# Redesigning a minibinder for the MGS-like domain of carbamoyl phosphate synthase

The target was the MGS-like domain of the carbamoyl phosphate synthase large chain from Bifidobacterium longum.

Target sequence: GGLPTHGNVFISVNDTDKRQLPLIAVRLEELGFKLWATEGTASVLRRYGIESNIVDKISTRVDTDPEAPVEVHHAAGSVGKNVVQLIEEGKIDMILNTPNSRGSRSDGYSIRAAAIAADLPQFTTITEFQAALLAIEAVKHNDYQIMSIQEHSKQLFELERREF

Starting minibinder, 92 residues: QEEEEKEEISAKMKREILKALNKAQKGDDVKDVVKELEKLLDEYSKNEDDLDAFLEALRRMLKILAEMSRSDNLEIIYDKIKKVVEKKKKKL

Co-folded model of the target and the binder:
Amino acid sequence: GGLPTHGNVFISVNDTDKRQLPLIAVRLEELGFKLWATEGTASVLRRYGIESNIVDKISTRVDTDPEAPVEVHHAAGSVGKNVVQLIEEGKIDMILNTPNSRGSRSDGYSIRAAAIAADLPQFTTITEFQAALLAIEAVKHNDYQIMSIQEHSKQLFELERREF
Amino acid sequence: QEEEEKEEISAKMKREILKALNKAQKGDDVKDVVKELEKLLDEYSKNEDDLDAFLEALRRMLKILAEMSRSDNLEIIYDKIKKVVEKKKKKL
Repeated sequence: GGLPTHGNVFISVNDTDKRQLPLIAVRLEELGFKLWATEGTASVLRRYGIESNIVDKISTRVDTDPEAPVEVHHAAGSVGKNVVQLIEEGKIDMILNTPNSRGSRSDGYSIRAAAIAADLPQFTTITEFQAALLAIEAVKHNDYQIMSIQEHSKQLFELERREF
Repeated sequence: QEEEEKEEISAKMKREILKALNKAQKGDDVKDVVKELEKLLDEYSKNEDDLDAFLEALRRMLKILAEMSRSDNLEIIYDKIKKVVEKKKKKL
């Protein structure tokens, strides 16, 4: 499908989902993805020895004024860019964003808009993302199986030629 | 500084446990996953407090994994590692 099998993943999860994050992040790491995360999410990953690039948090009040300015919340140790900037620069290949919907709709709208404009896969629940990971893992497993079959066939063909 | 070093070791231990448990979720043989966890236990657990910390981390991760999937292998893994911890405590 249209899912990436490598590249850069932006991750920002709500407090409820932080419990499941390390298991998912290790799977992403083993698949070869590089992780980009907001400060709170990156802090959870660090407690499990999982590295990520820290991305500045954003908020908007776009539900009442679509031209309202985006607030950027700079984090210590961040790359100095927010996720919308990274998406516009072509540096993000896949997005996991599970924000709380309590209070303002601060970052969800801006991230969705940027992802749509860049034609990027975006997941807003852990369940959807797990399904995507299973699909990516299956694609990469099939690629290894095909290569192994082709390698064995090539070796057998070369041995038969030599005997002639 | 000593506290920071302990936190780095604990984080590394937790990451390795997660990697081993993901192998069980992908269908690896329970015996192989248990052997890997025993090696990690030997590497990261030098005293009774370390052994307790390892087992607690394992228990919490298995609980989360059980909530995300349904696998009978998770109880077997915990029971086997718990027995190994009990044996090691007796030698201390």

The site combined a largely nonpolar patch (target P22, L23, V26 and Y48) with a polar rim that included R19, Q20, R27, E29, E30, R47 and Q130. The binder faced it with helices 1 and 3. Each new design was compared with the best so far, called the working design. All structures and binding outcomes here were computed predictions, not measurements.

## 1. R15I+K19V

Binder R15 formed a salt bridge with target E29 and touched G49, while binder K19 rested against target V26. In silico, the variant's affinity fell far below that of the starting design, which was kept.

No reliable binding geometry emerged. Isoleucine cannot pair with a carboxylate, so losing the salt bridge was a plausible cause, though K19V may have contributed.

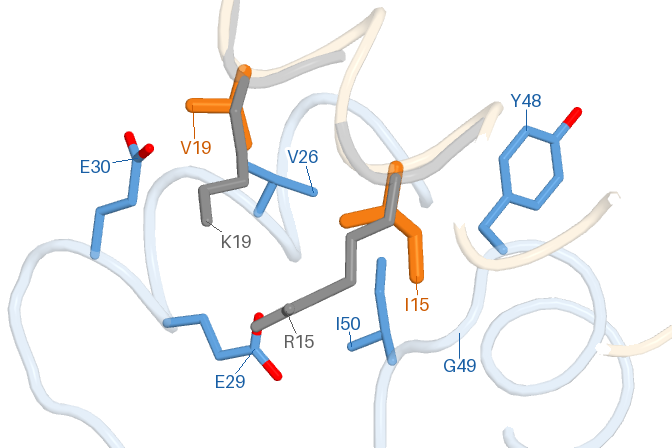
R15I+K19V overlaid on the earlier pose near target V26, E29 and G49, with old side chains gray, new ones orange and target residues blue. These views use one predicted model apiece and draw its polar contacts as dashes; a bond that most other predictions lack is treated as absent in the text.

## 2. R15K+L51M+M68Q

Binder R15 paired with target E29, binder M68 lay against target Q20 and Q130, and binder L51 had no consistent target contact. With these changes, the predicted interaction was reinforced, and this became the working design.

K15 kept the salt bridge, hydrogen-bonded to the backbone of target G49 and touched I50. M51 stayed off the interface, and Q68 only grazed it. Binder N22 exchanged target R27 for L23 and a hydrogen bond to E30, while binder I64 lost target Q20 and L23. Lysine may have fitted the target loop better, but its effect was not isolated.

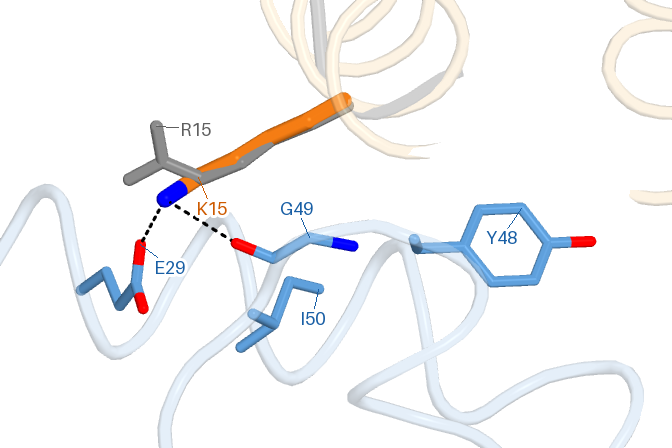
R15K beside target E29, G49 and I50.

## 3. M61I+I64D

In binder helix 3, M61 touched target Y48 and I64 touched target R19. After M61I+I64D, the binder was predicted to bind tighter, and both changes were carried forward.

Both positions kept their partners, and binder Q68 gained a hydrogen bond to target Q130. Aspartate may have complemented the arginine's charge, although no salt bridge appeared. Alternatively, isoleucine may have sat better against the tyrosine.

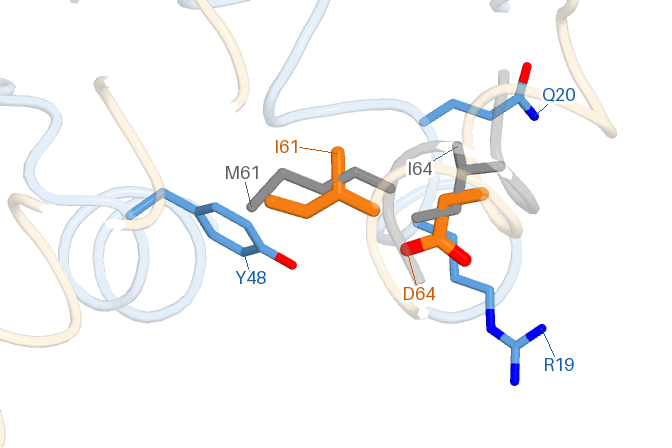
M61I+I64D with target R19, Q20 and Y48.

## 4. L18W+R70Y

Binder L18 sat among target P22, L23, V26 and Y48, whereas R70, in a binder loop, had no lasting target contact. Placed in the working design, L18W+R70Y shifted predicted binding very unfavorably and was dropped.

The complex could not be modelled reliably. Tryptophan was probably too bulky for the space that leucine filled.

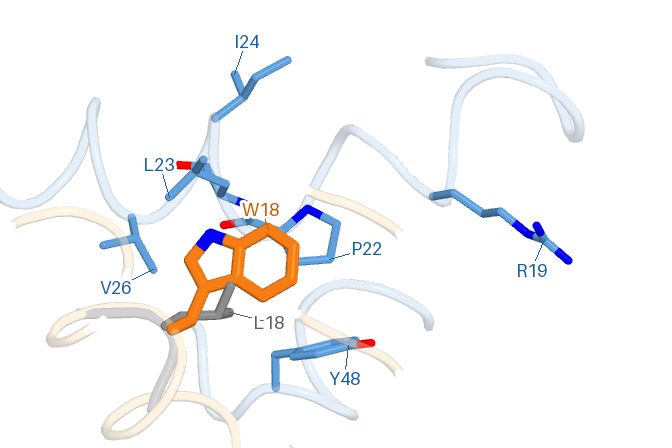
L18W overlaid on the earlier pose among target P22, L23, V26 and Y48.

## 5. K14G+R70S

Binder K14, in helix 1, lay against target Y48, and binder R70 was off the interface. The variant's computed affinity declined sharply, so the working design stood.

G14 hardly reached the tyrosine, and S70 found no partner. Lysine's methylene groups can cover an aromatic ring. Glycine removes that surface and tends to destabilize helices, and either effect could have mattered.

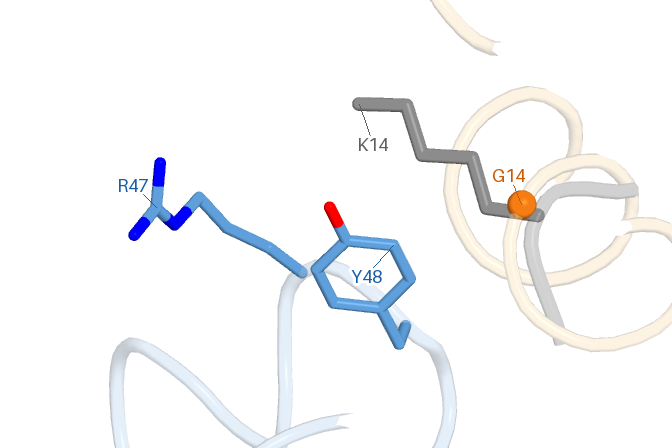
K14G beside target R47 and Y48.

## 6. A11S+R70Y

Binder A11 nestled against target R47 and Y48, while binder R70 had no regular partner. These changes undermined the predicted interaction and were not kept.

S11 hydrogen-bonded to the backbone of target R46 and R47, and Y70 remained out of contact. A hydroxyl must shed water to make such bonds, so they may not have repaid the loss of alanine's nonpolar fit.

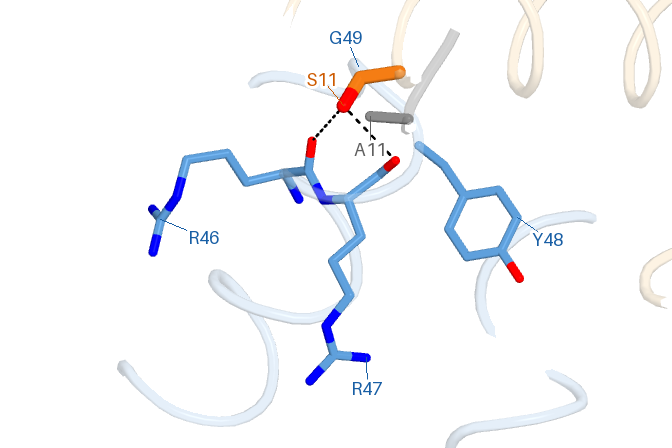
A11S with target R46, R47 and Y48.

## 7. A11Y+N22F+Q68S

Binder A11 touched target R47 and Y48. Binder N22 touched target L23 and hydrogen-bonded to E30, and binder Q68 touched target Q20 and hydrogen-bonded to Q130. After the changes, the binder was expected to bind much more loosely and was set aside.

Y11 met target R46 and R47 but not Y48, F22 lay against target L23, R27 and E30, and S68 retained only target Q20. The hydrogen bonds disappeared, as did the salt bridge from binder K26 to target E30. These polar losses may have outweighed the added aromatic surface.

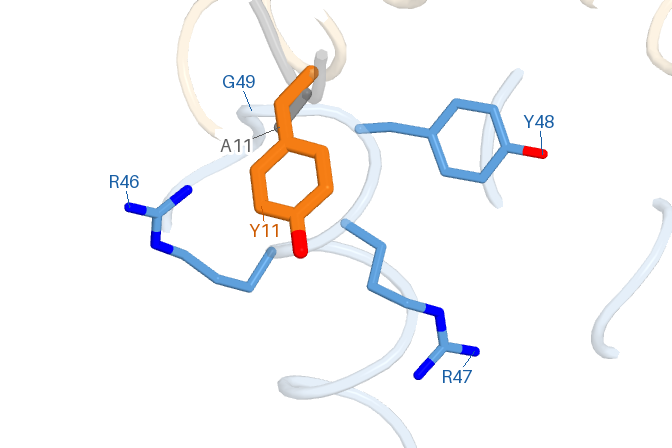
A11Y with target R46, R47 and Y48.

## 8. K15R+D64T

Binder K15 paired with target E29 and touched I50, and binder D64 rested on target R19. Introduced into the working design, K15R+D64T moved predicted binding strongly for the worse and was rejected.

R15 kept the salt bridge but touched target G49 instead of I50, while T64 only brushed target R19. The result fitted a preference for lysine at 15, a benefit from aspartate over threonine at 64, or both.

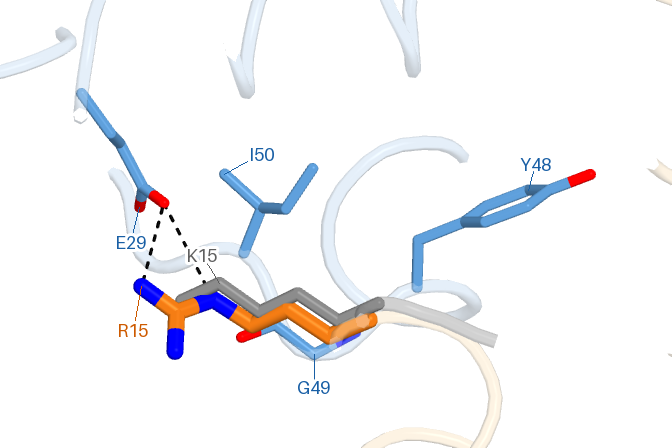
K15R beside target E29, G49 and I50.

## 9. N22L+K26R+D64M

Binder N22 contacted target L23 and E30, binder K26 formed a salt bridge with that same glutamate, and binder D64 touched target R19. In silico, affinity improved, and this variant became the working design.

L22 kept the contact with target L23. R26 paired with target E30 and E137, despite approaching the like-charged R27. M64 spread across target Q20, P22, L23 and Y48, with a backbone hydrogen bond to Q20. Binder E67 also gained a hydrogen bond to Q20, while binder L18 lost target Y48 and binder Q68 lost target Q20 and Q130. Wider nonpolar coverage and the added charge pairing probably helped, though their shares could not be separated.

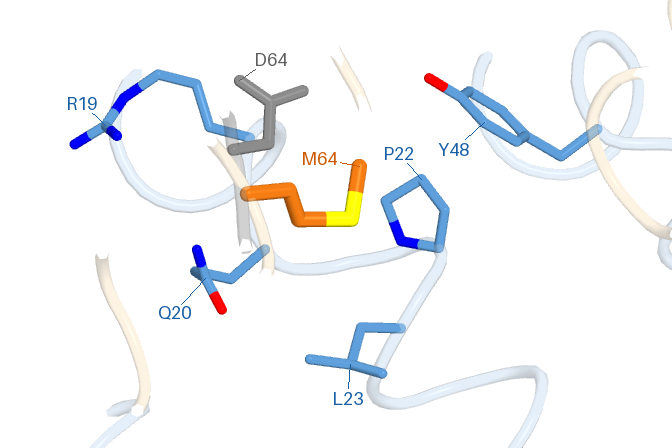
D64M among target R19, Q20, P22, L23 and Y48.

## 10. L18E+L65Q+E67D

Binder L18 covered target P22, L23 and V26, and binder L65 also touched L23. Binder E67 paired with target R19 and hydrogen-bonded to Q20. The changes severely weakened the modelled interaction and were discarded.

No dependable pose was found. Burying polar groups against the nonpolar patch was probably costly, and the shorter aspartate may have fallen short of target R19.

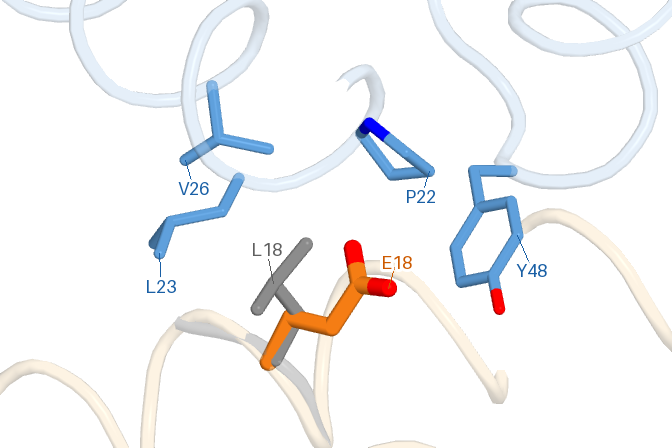
L18E overlaid on the earlier pose near target P22, L23 and V26.

## 11. K14A+V34I

Binder K14 leaned on target Y48, while V34, in binder helix 2, had no persistent target contact. After K14A+V34I, the binder was predicted to bind more loosely, and neither change was kept.

A14 still touched the tyrosine, and I34 stayed off the interface. Binder M64 lost target Y48, although binder Q68 gained a hydrogen bond to target Q20. Thinner coverage of the tyrosine was a plausible cause.

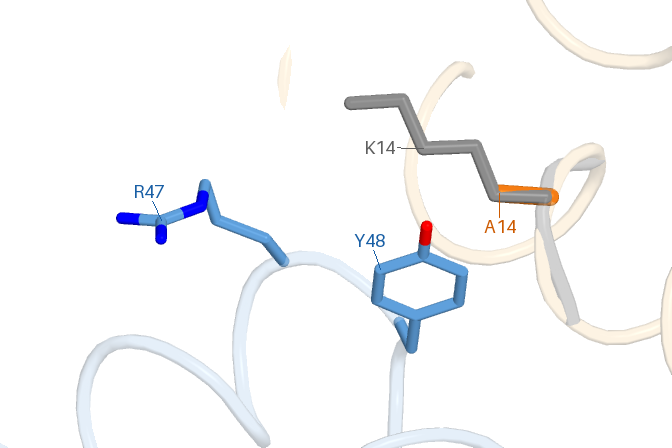
K14A beside target R47 and Y48.

## 12. K14G+L65A+Q68N

Binder K14 contacted target Y48, and binder L65 and Q68 both contacted target L23. Placed in the working design, these changes shifted predicted binding unfavorably and were dropped.

G14 and A65 scarcely reached their partners, and binder M64 lost target Q20 and Y48. However, N68 hydrogen-bonded to target Q130, and binder L18 and L22 picked up target Y48 and R27, respectively. Those gains may have softened the cost of shorter side chains.

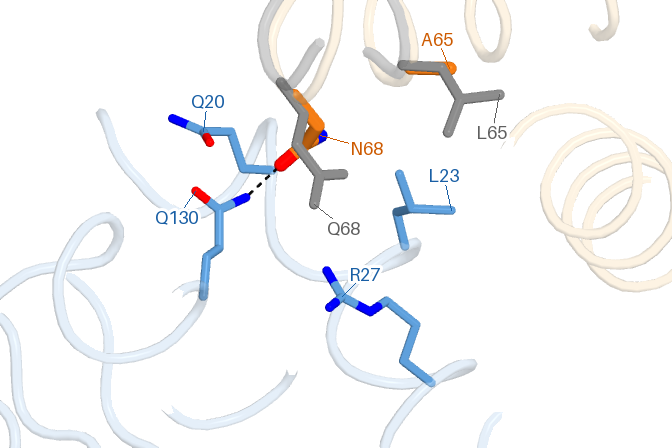
L65A+Q68N with target Q20, L23, R27 and Q130.

## 13. L18F+E67Q+Q68K

Binder L18 occupied the nonpolar patch, binder E67 engaged target R19 and Q20, and binder Q68 touched target L23. Computed affinity fell far below that of the working design, which was retained.

F18 kept leucine's partners and added target Y48, but binder I61 lost that tyrosine. Q67 only skimmed target Q20, and K68 held no contact. Losing the salt bridge to target R19 may have hurt, and the larger ring may have displaced its neighbours.

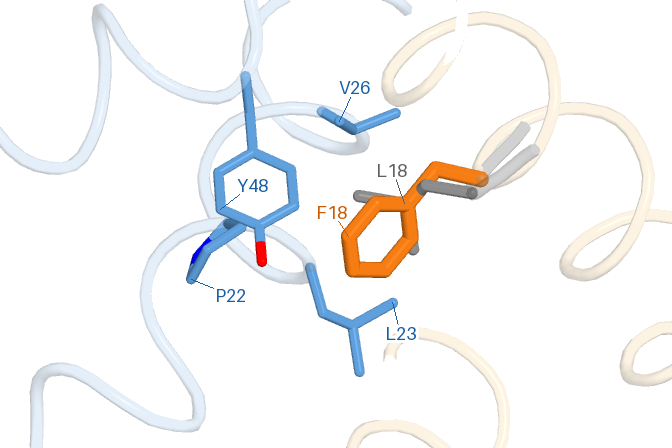
L18F among target P22, L23, V26 and Y48.

## 14. K14A+I81V

Binder K14 lay against target Y48, and I81, in binder helix 4, was off the interface. K14A+I81V undermined the predicted interaction and was not adopted.

A14 again touched the tyrosine, as binder L18 now did, and V81 had no target partner. Binder K15 lost its hydrogen bond to target G49, and binder M64 lost target Q20. Together with design 11, this pointed to K14A as the likely liability.

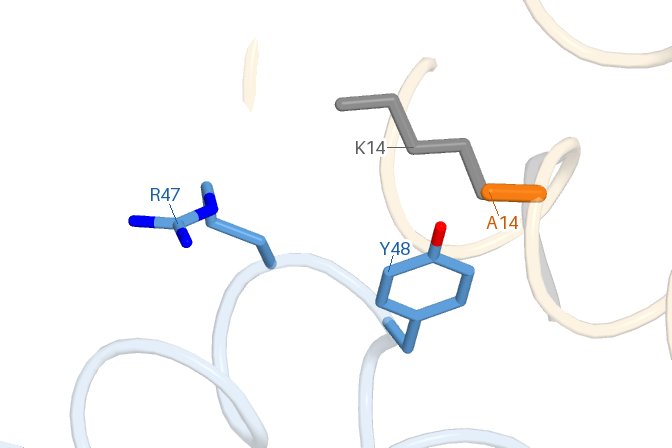
K14A near target R47 and Y48.

## 15. K14G+V34I+E86K

Of these binder residues, only K14 consistently touched the target, at Y48. After the changes, the binder was expected to bind far more loosely, and the working design stood.

G14 made only glancing contact, while I34 and K86 made no lasting ones. A new hydrogen bond from binder R60 to target Y48 did not compensate. Glycine was again suspect, but the contacts did not clearly explain why the loss exceeded that of design 12.

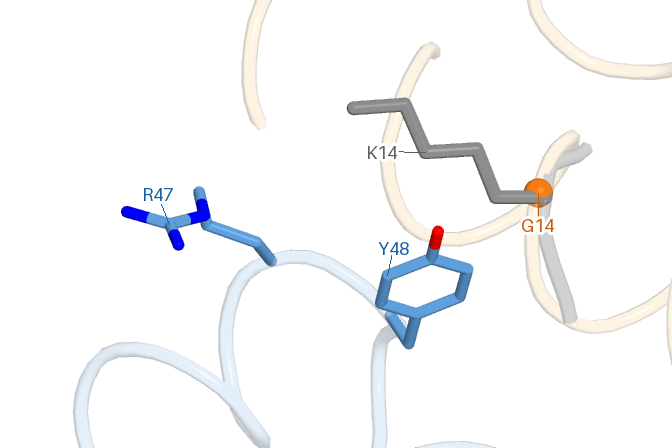
K14G near target R47 and Y48.

## 16. L18H+K19E

Binder L18 rested on target P22, L23 and V26, while binder K19 lightly brushed target V26 and E30. In the working design, L18H+K19E shifted predicted binding very unfavorably and was rejected.

No trustworthy arrangement emerged. Polar histidine probably suited the patch poorly, and glutamate may have been repelled by target E30.

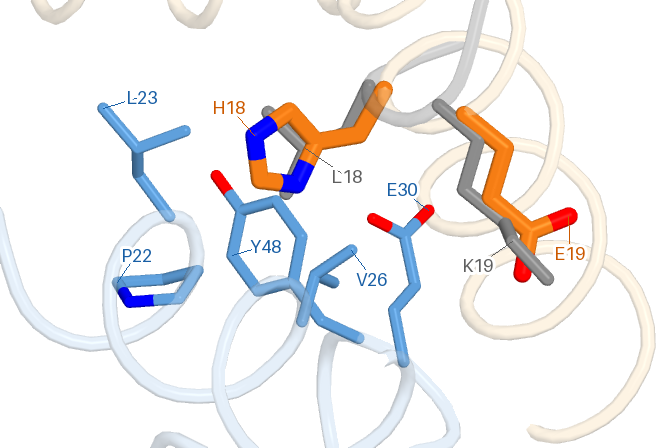
L18H+K19E overlaid on the earlier pose near target P22, L23, V26 and E30.

## 17. L22W+M64Y+E67Q

Binder L22 touched target L23, binder M64 spanned target Q20, P22, L23 and Y48, and binder E67 engaged target R19 and Q20. In silico, affinity declined steeply, and the changes were left behind.

W22 reached target L23 and R27. Y64 hydrogen-bonded to the backbone of target R19 and touched P22 and L23, but not Q20 or Y48. Q67 could form no salt bridge, and binder R26 lost its bridge to target E30. As in design 7, aromatic bulk apparently failed to offset lost charge pairing.

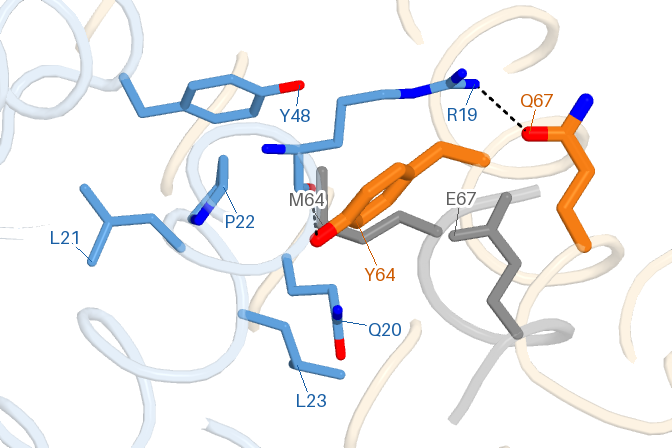
M64Y+E67Q with target R19, Q20, P22, L23 and Y48.

## The final design

Design 9 was the best overall, with predicted binding far better than at the start. It carried R15K+N22L+K26R+L51M+M61I+I64M+M68Q.

Final sequence: QEEEEKEEISAKMKKEILKALLKAQRGDDVKDVVKELEKLLDEYSKNEDDMDAFLEALRRILKMLAEQSRSDNLEIIYDKIKKVVEKKKKKL

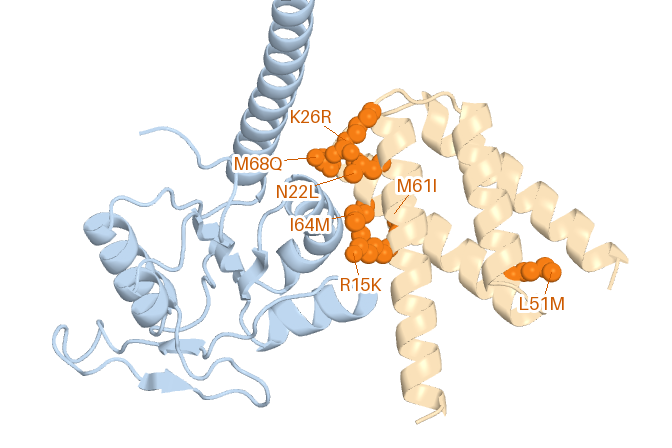
The final complex, with the target pale blue, the binder pale orange and side chains that differ from the start as orange spheres.

## What this target wants from a binder

Because changes came in groups, preferences at single positions remained inferences. The predictions favored an aliphatic centre, with binder L18, L22, M64 and L65 covering the patch formed by target P22, L23 and V26. Around target Y48, they favored a small alanine at binder position 11, lysine's long chain at 14 and a nonpolar residue such as isoleucine at 61.

At the rim, they favored complementary charges: binder K15 for target E29, binder R26 for target E30 and E137, and binder E67 for target R19.

They disfavored designs that put aromatic or polar residues at binder position 18, shortened 14 or 65, enlarged 11, placed large rings at 22 or 64, or gave up the rim's salt bridges.